The target is a PepSY domain-containing protein from Hymenobacter, possibly a single domain of a longer chain. The site is a largely hydrophobic surface of β-strands, bordered by charged side chains, loops and a helix. The binder is a nanobody, numbered sequentially along its chain, as is the target. All structures and binding effects described here are predictions rather than measurements, and may be mistaken.

Target sequence: MSSIPSRQPASTAAAASTEAQARAAVVRFVMQQPNAALYQLDSARVLEVDDHWQILVPRTDWAGRMPNKAAFDVDKQTGAVSPLAVK

Starting nanobody: QVQLQESGGGLVQAGGSLRLSCAVSGSIDSFDVLGWYRQAPGKQREFVASIIAGVYTKYRDSVKGRFTISRDNAKNTVYLQMNSLKPEDTAVYYCNAAKMSPTATSGSYRYWGQGTQVTVSS

Computed backbone of the complex, before any changes:
Amino acid sequence: MSSIPSRQPASTAAAASTEAQARAAVVRFVMQQPNAALYQLDSARVLEVDDHWQILVPRTDWAGRMPNKAAFDVDKQTGAVSPLAVK
Amino acid sequence: QVQLQESGGGLVQAGGSLRLSCAVSGSIDSFDVLGWYRQAPGKQREFVASIIAGVYTKYRDSVKGRFTISRDNAKNTVYLQMNSLKPEDTAVYYCNAAKMSPTATSGSYRYWGQGTQVTVSS
């Protein structure tokens, strides 16, 4: 019988199982960018999609354009933030 | 209110293609997210593809490269082109339209179609 050390749970600091955690992950991601001030983080909009969050953040320099919001995907389990690209 | 009606499902052999359509009774420009979900017998409904903010696309990993979501604003219609179909793609496919809100639980609305059956035989 092997004794498995208690598993370190997946980092709860990285998880984004709640909307608040997902928003915080996007804030941290954006604050690492040189253009962080252009993101209107307080105006972000959120949708839950299965195991992920989708978050739209208006950009001040994109007013009146298409798109006028940056889009981010957040993995609930890992908290990984992925900016979405136009294709 | 807003009505979504899927069409284009059917029976197809593995390796074949289908194009699903979703007619929206309102302007599709009024939604933040337009998408497709599917549900196989005995399984939970799962995300397939979406168009976000009119321009960004996201796909379930298992359909990337095979499925393409698109829209035609003049016809208020969303499409799902499904190529290289596999038996595991067999499901009822649902169209979805959503308006995002400042919180996920307040003011967000999701509208669902009634579904169209896709059956992929080996």

At the outset, the binder's CDR2 lies across target L56 and a patch running from M66 to V86, while CDR3 follows the strand at R45 to L47 and reaches helix residues E19 and R23. Framework residue F47 meets target V49 and D50. Each mutant is compared with the parent sequence, the best design up to that point.

The CDR3 mutant T103S scores above the parent sequence and replaces it. Threonine grazes target E19, R23 and V46, whereas serine grazes only the first two. Removing the branching methyl may ease the loop's fit beside the helix, but such faint contacts do not establish a cause.

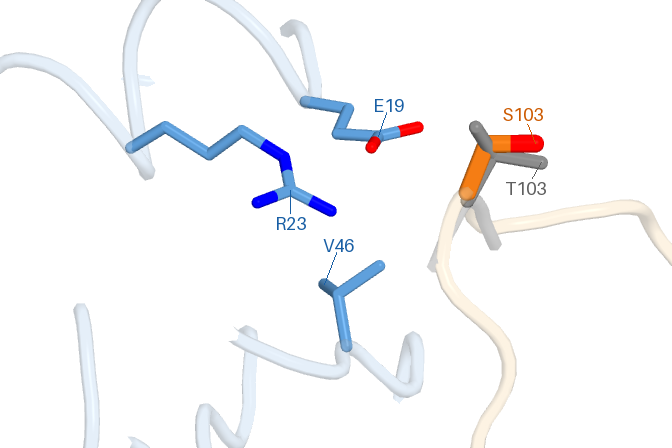
T103S beside target E19, R23 and V46, with the old side chain gray, the new one orange and target residues blue. In every panel, a dashed line is a polar contact in that particular model; a bond that most other predictions lack is treated as absent in the text.

I52V, in CDR2, scores below the parent sequence. Isoleucine rests against target Q54 and L56; valine keeps L56 but trades Q54 for L84. Binder T57 and P102 gain contacts with target K87 and R45, yet the shorter side chain probably fills its own space less well.

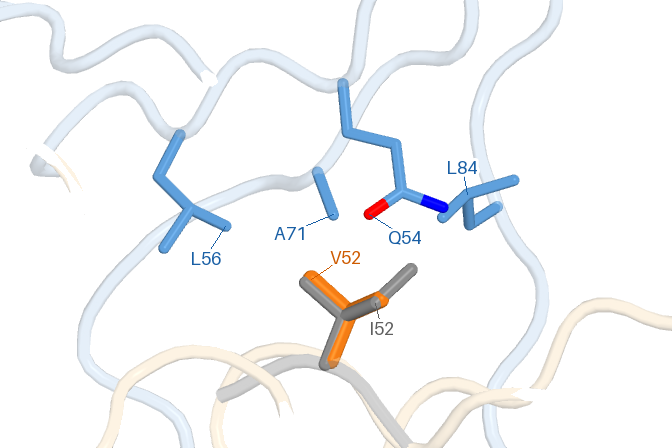
I52V with target Q54, L56, A71 and L84.

With T57I, the mutant scores about level with the parent sequence, which is retained. Neither side chain at this CDR2 position has a steady partner on the target, so the added hydrophobic surface seems to go unused.

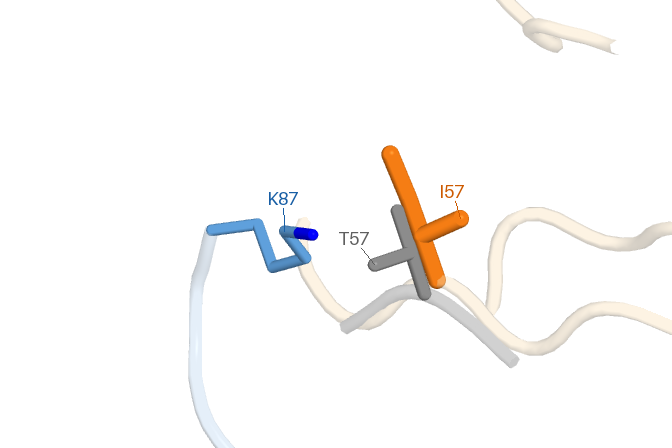
T57I with target K87.

S103Q scores below the parent sequence. Serine's light contact with target E19 and R23 disappears, and the longer, flexible glutamine finds no lasting replacement. A new hydrogen bond from binder S108 to the backbone of target V46 apparently does not compensate.

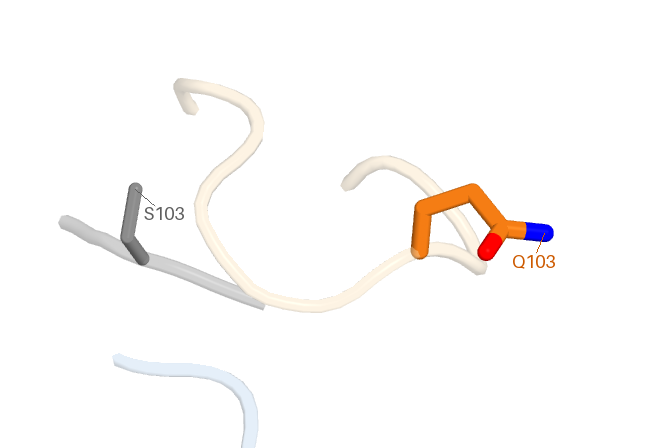
S103Q, with the old binder laid onto the new pose and no target residue near enough to draw.

D32Y+M100L scores far below the parent sequence. Binder D32 lies against target L56, and M100 spreads over R45, V46, L47, Q54 and L56, but the mutant cannot be placed on the target reliably. Branched leucine may not follow methionine's path, or tyrosine may crowd the strands; the two effects cannot be separated.

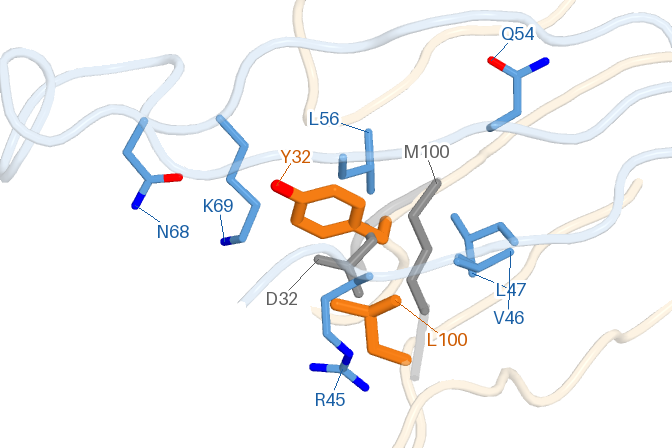
D32Y+M100L with target R45, V46, L47, Q54, L56, N68 and K69.

The mutant S101N scores below the parent sequence. Serine's main chain hydrogen-bonds to that of target V46, whereas asparagine makes no steady contact. Since the lost bond belongs to the backbone, the side chain presumably matters by letting CDR3 lie close along the strand.

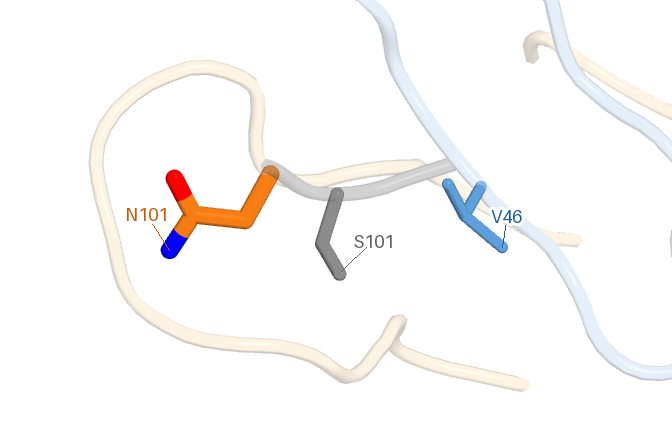
S101N with target V46.

For T57K+S101P, the result is a mutant that scores far below the parent sequence. Lysine 57, like threonine, has no stable partner, and proline 101 only brushes target R45 and V46, without the backbone bond. Proline lacks an amide hydrogen and restricts the main chain, making it the likelier cause, although it is not tested alone.

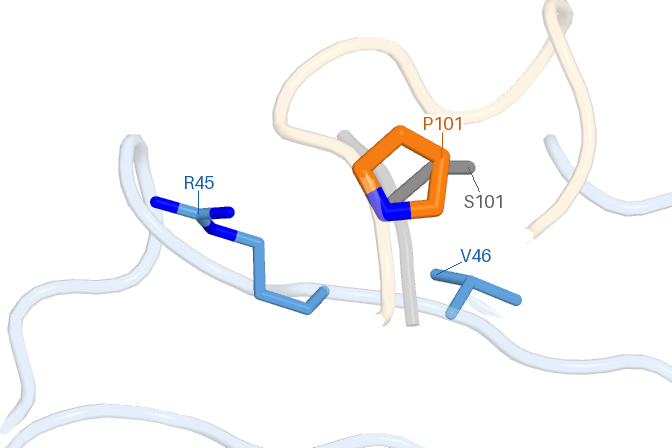
S101P with target R45 and V46.

K58Y+S103Q scores on a par with the parent sequence and is not adopted. Binder K58 forms a salt bridge with target D73; tyrosine instead lies against D73 and hydrogen-bonds to it and to target H52. Q103 skims E19, R23 and V46, and binder M100 gains target I55. Because S103Q alone is unfavorable, the tyrosine may be offsetting its cost.

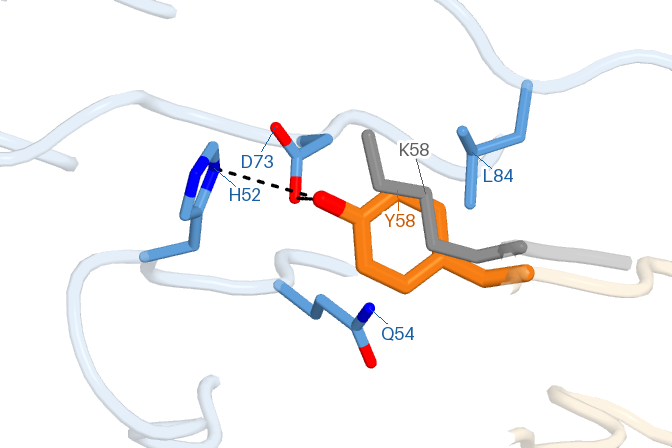
K58Y with target H52, Q54, D73 and L84.

P102R also scores about the same as the parent sequence, which stays. Proline only grazes target R23 and A44. Arginine rests on S43 and hydrogen-bonds to the backbone of D42, while its own backbone bonds to R23; binder A104 and S108 gain contacts too. Its positive charge, however, sits near target R45, and repulsion may cancel these gains.

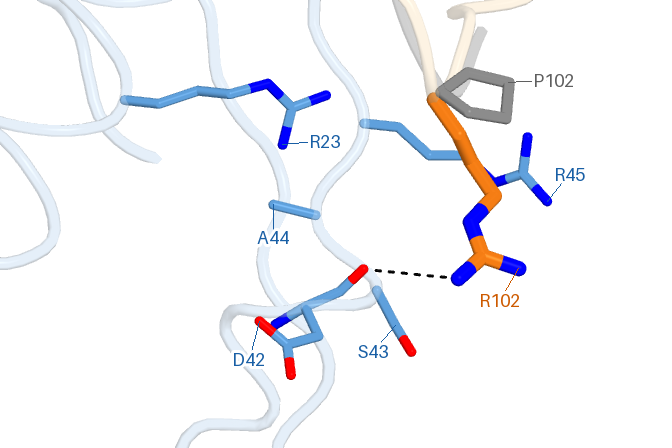
P102R with target R23, D42, S43, A44 and R45.

D32S+I52Y scores far below the parent sequence. Both original residues touch target L56, with I52 also covering Q54, and the mutant has no dependable binding position. An aromatic ring may be too large for the space isoleucine occupies, though losing the aspartate could contribute as well.

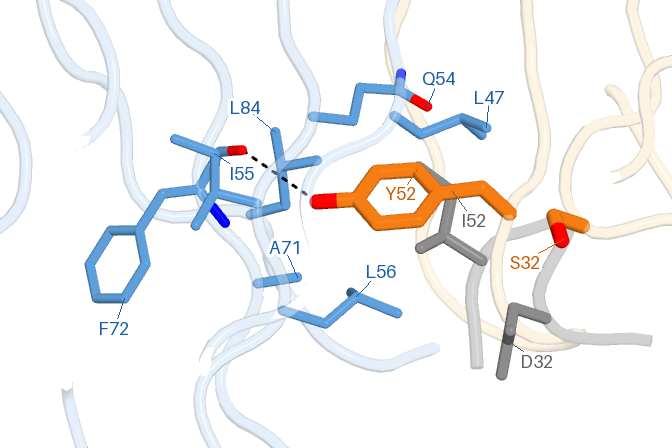
D32S+I52Y with target L47, Q54, I55, L56, A71, F72 and L84.

The CDR3 pair A98E+S101F scores below the parent sequence. Alanine 98 sits against target L47, whereas glutamate merely skirts L47, E48 and V49; F101 makes a backbone bond to R45 in place of serine's bond to V46. The binder shifts, gaining contacts at target V49 and D50 through V33, I52 and Y37, while D32 and I52 leave L56 and F47 loses its bond to D50. Added bulk at either position could drive this displacement.

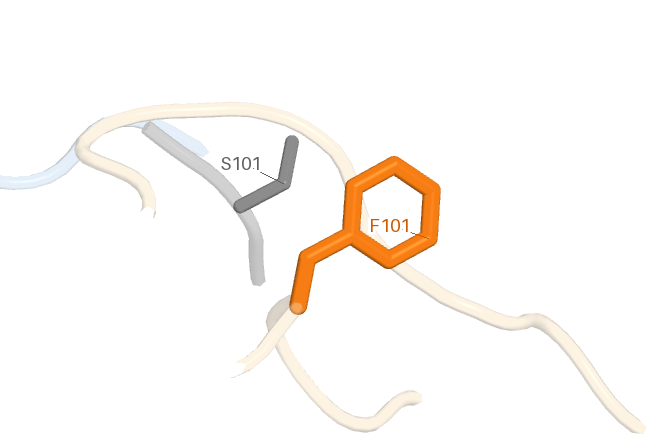
S101F, with the old binder laid onto the new pose and no target residue within drawing range.

I52V+A104I+S108A scores far below the parent sequence. Valine again exchanges target Q54 for L84, isoleucine 104 loses alanine's backbone bond to target E19, and position 108 goes from no steady contact to a faint one with L47. I52V is already unfavorable alone, and the larger drop suggests a further cost from the CDR3 edits in this combination.

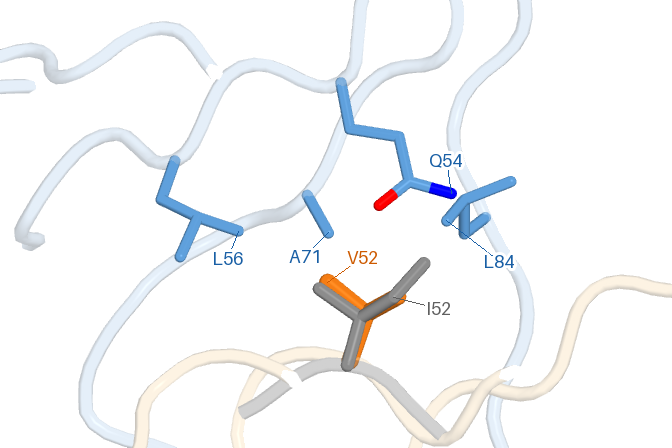
I52V with target Q54, L56, A71 and L84.

The single edit Y56D scores far below the parent sequence. The binder's tyrosine covers target P67, A70, A71, L84, A85 and V86 and hydrogen-bonds to the backbone of K69. With aspartate, no reliable complex is predicted. A short, charged side chain cannot cover this nonpolar patch and is costly to bury, which suggests that the ring anchors CDR2.

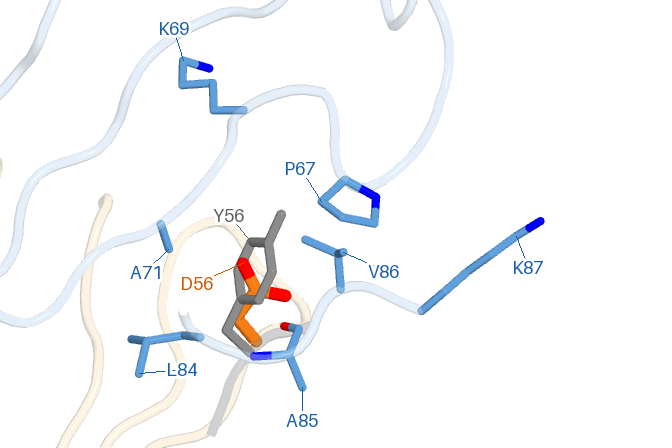
Y56D with target P67, K69, A71, L84, A85, V86 and K87.

V33A+S103W scores above the parent sequence and takes its place. Alanine 33 retains only a trace of valine's contact with target L47. Tryptophan, where serine only grazed the helix, lies against target E19, R23, A44, V46 and I55 and hydrogen-bonds to the backbone of L41. Binder V55 and T57 also engage target K87. Filling the space between helix and strand is a plausible benefit, but neither edit is isolated.

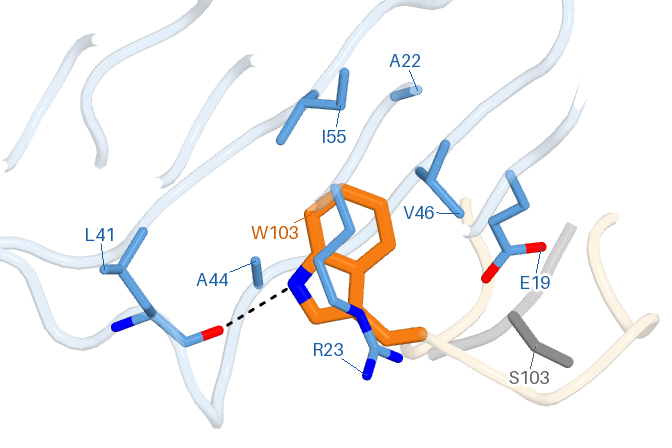
S103W with target E19, A22, R23, L41, A44, V46 and I55.

K99R+P102I+S108A scores roughly level with the new parent sequence, which is kept. Position 99 has no steady contact with either side chain. Isoleucine 102 exchanges proline's packing against target R45 for glancing contacts with E19 and D42 to R45, and position 108 skims V46 and L47 as before. Little of substance seems to be added.

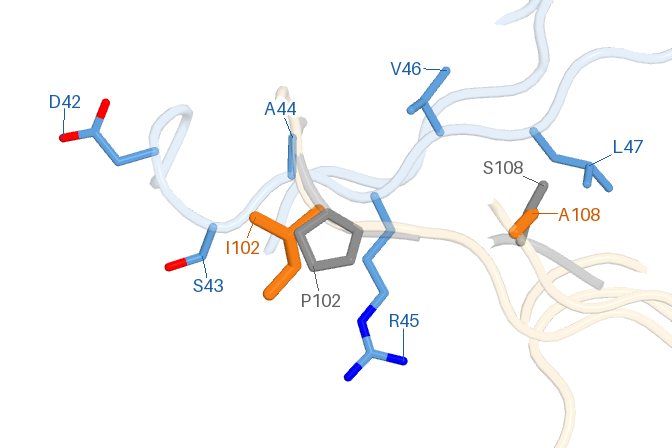
P102I+S108A with target D42, S43, A44, R45, V46 and L47.

K99Y+A104I likewise scores close to the parent sequence and is set aside. Position 99 remains disengaged, while isoleucine reaches target D42, where alanine has no steady partner in this background. Binder D32 gains a salt bridge with target R45, but W103 loses E19, so gains and losses may balance.

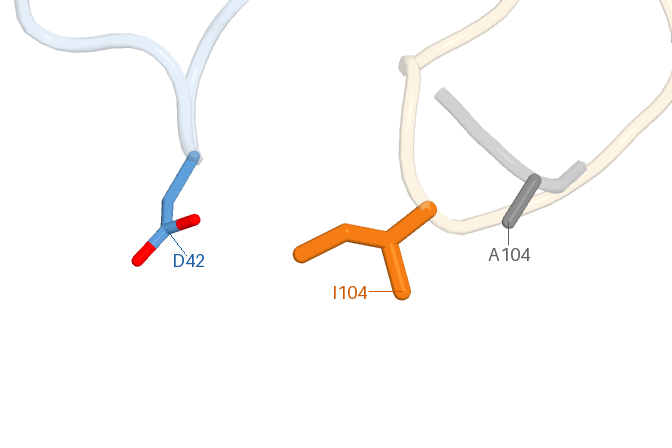
A104I with target D42, the old binder laid onto the new pose.

T57I+W103S+G107P scores above the parent sequence and is carried forward. Isoleucine 57 loosens threonine's contact with target K87, and serine 103 gives up tryptophan's broad packing for a backbone bond to R23. Binder D32 now forms a salt bridge with target R45 and packs against it, and S101 hydrogen-bonds to E19. Neither glycine nor proline at 107 holds the target, but proline may stiffen CDR3 in a favorable shape. The edits share the credit, although T57I alone was neutral earlier.

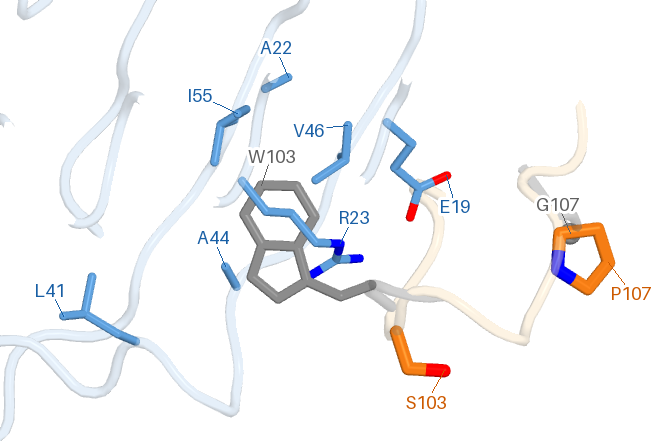
W103S+G107P with target E19, A22, R23, L41, A44, V46 and I55.

R110T scores far below the parent sequence. The binder's arginine lies along target L47 and hydrogen-bonds to the backbone of E48, whereas the short threonine scarcely reaches L47. Binder D32 also loses its packing on R45, and S101 its bonds to E19 and R23, suggesting that the arginine steadies the wider interface.

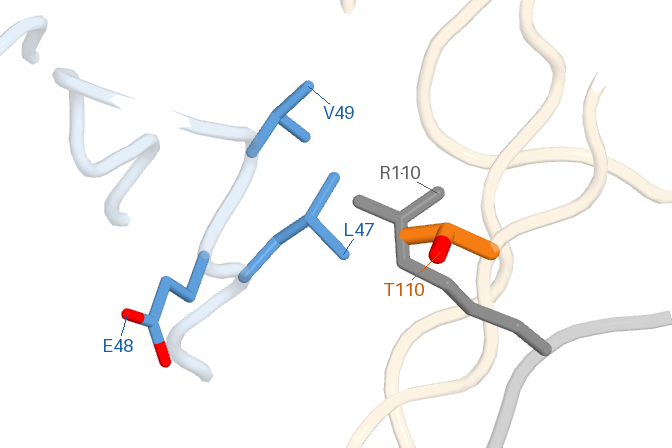
R110T with target L47, E48 and V49.

The best design overall carries V33A+T57I+T103S+G107P. It scores far above the starting nanobody, and its interface is predicted with confidence.

Final nanobody: QVQLQESGGGLVQAGGSLRLSCAVSGSIDSFDALGWYRQAPGKQREFVASIIAGVYIKYRDSVKGRFTISRDNAKNTVYLQMNSLKPEDTAVYYCNAAKMSPSATSPSYRYWGQGTQVTVSS

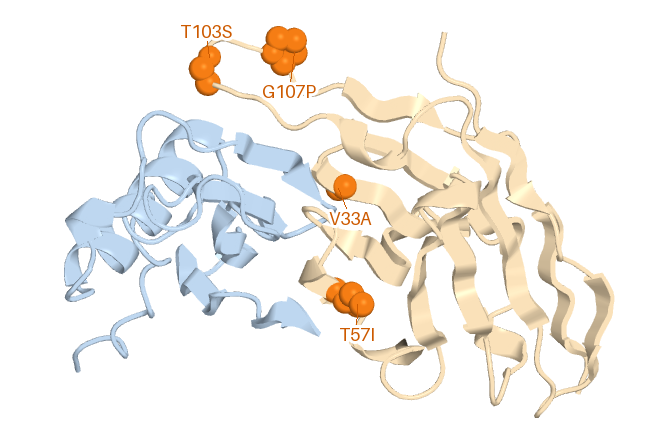
The final complex, with the target pale blue, the binder pale orange and side chains that differ from the start as orange spheres.

Against this target, the predictions favor a binder that covers the hydrophobic strand surface and makes polar contacts around its rim. In CDR2, they favor tyrosine at 56 over the patch from target P67 to V86, and isoleucine at 52 against Q54 and L56. In CDR3, they favor a small serine at 101, whose backbone pairs with target V46, and a long arginine at 110 reaching L47 and E48. Binder M100 and A98 on the strands, and D32 opposite target R45, belong to the preferred interface, though each is changed only alongside another edit.

Elsewhere there is more latitude. Binder position 58 can meet target D73 with lysine or, apparently, tyrosine, and positions 99, 102 and 108 tolerate some substitution. Position 103 follows no simple size rule: serine and tryptophan both appear in improved designs, with serine preferred in the company of I57 and P107. The predictions disfavor a short acid at 56, a smaller or aromatic side chain at 52, the tested replacements of S101, glutamine alone at 103, and shortening R110 to threonine.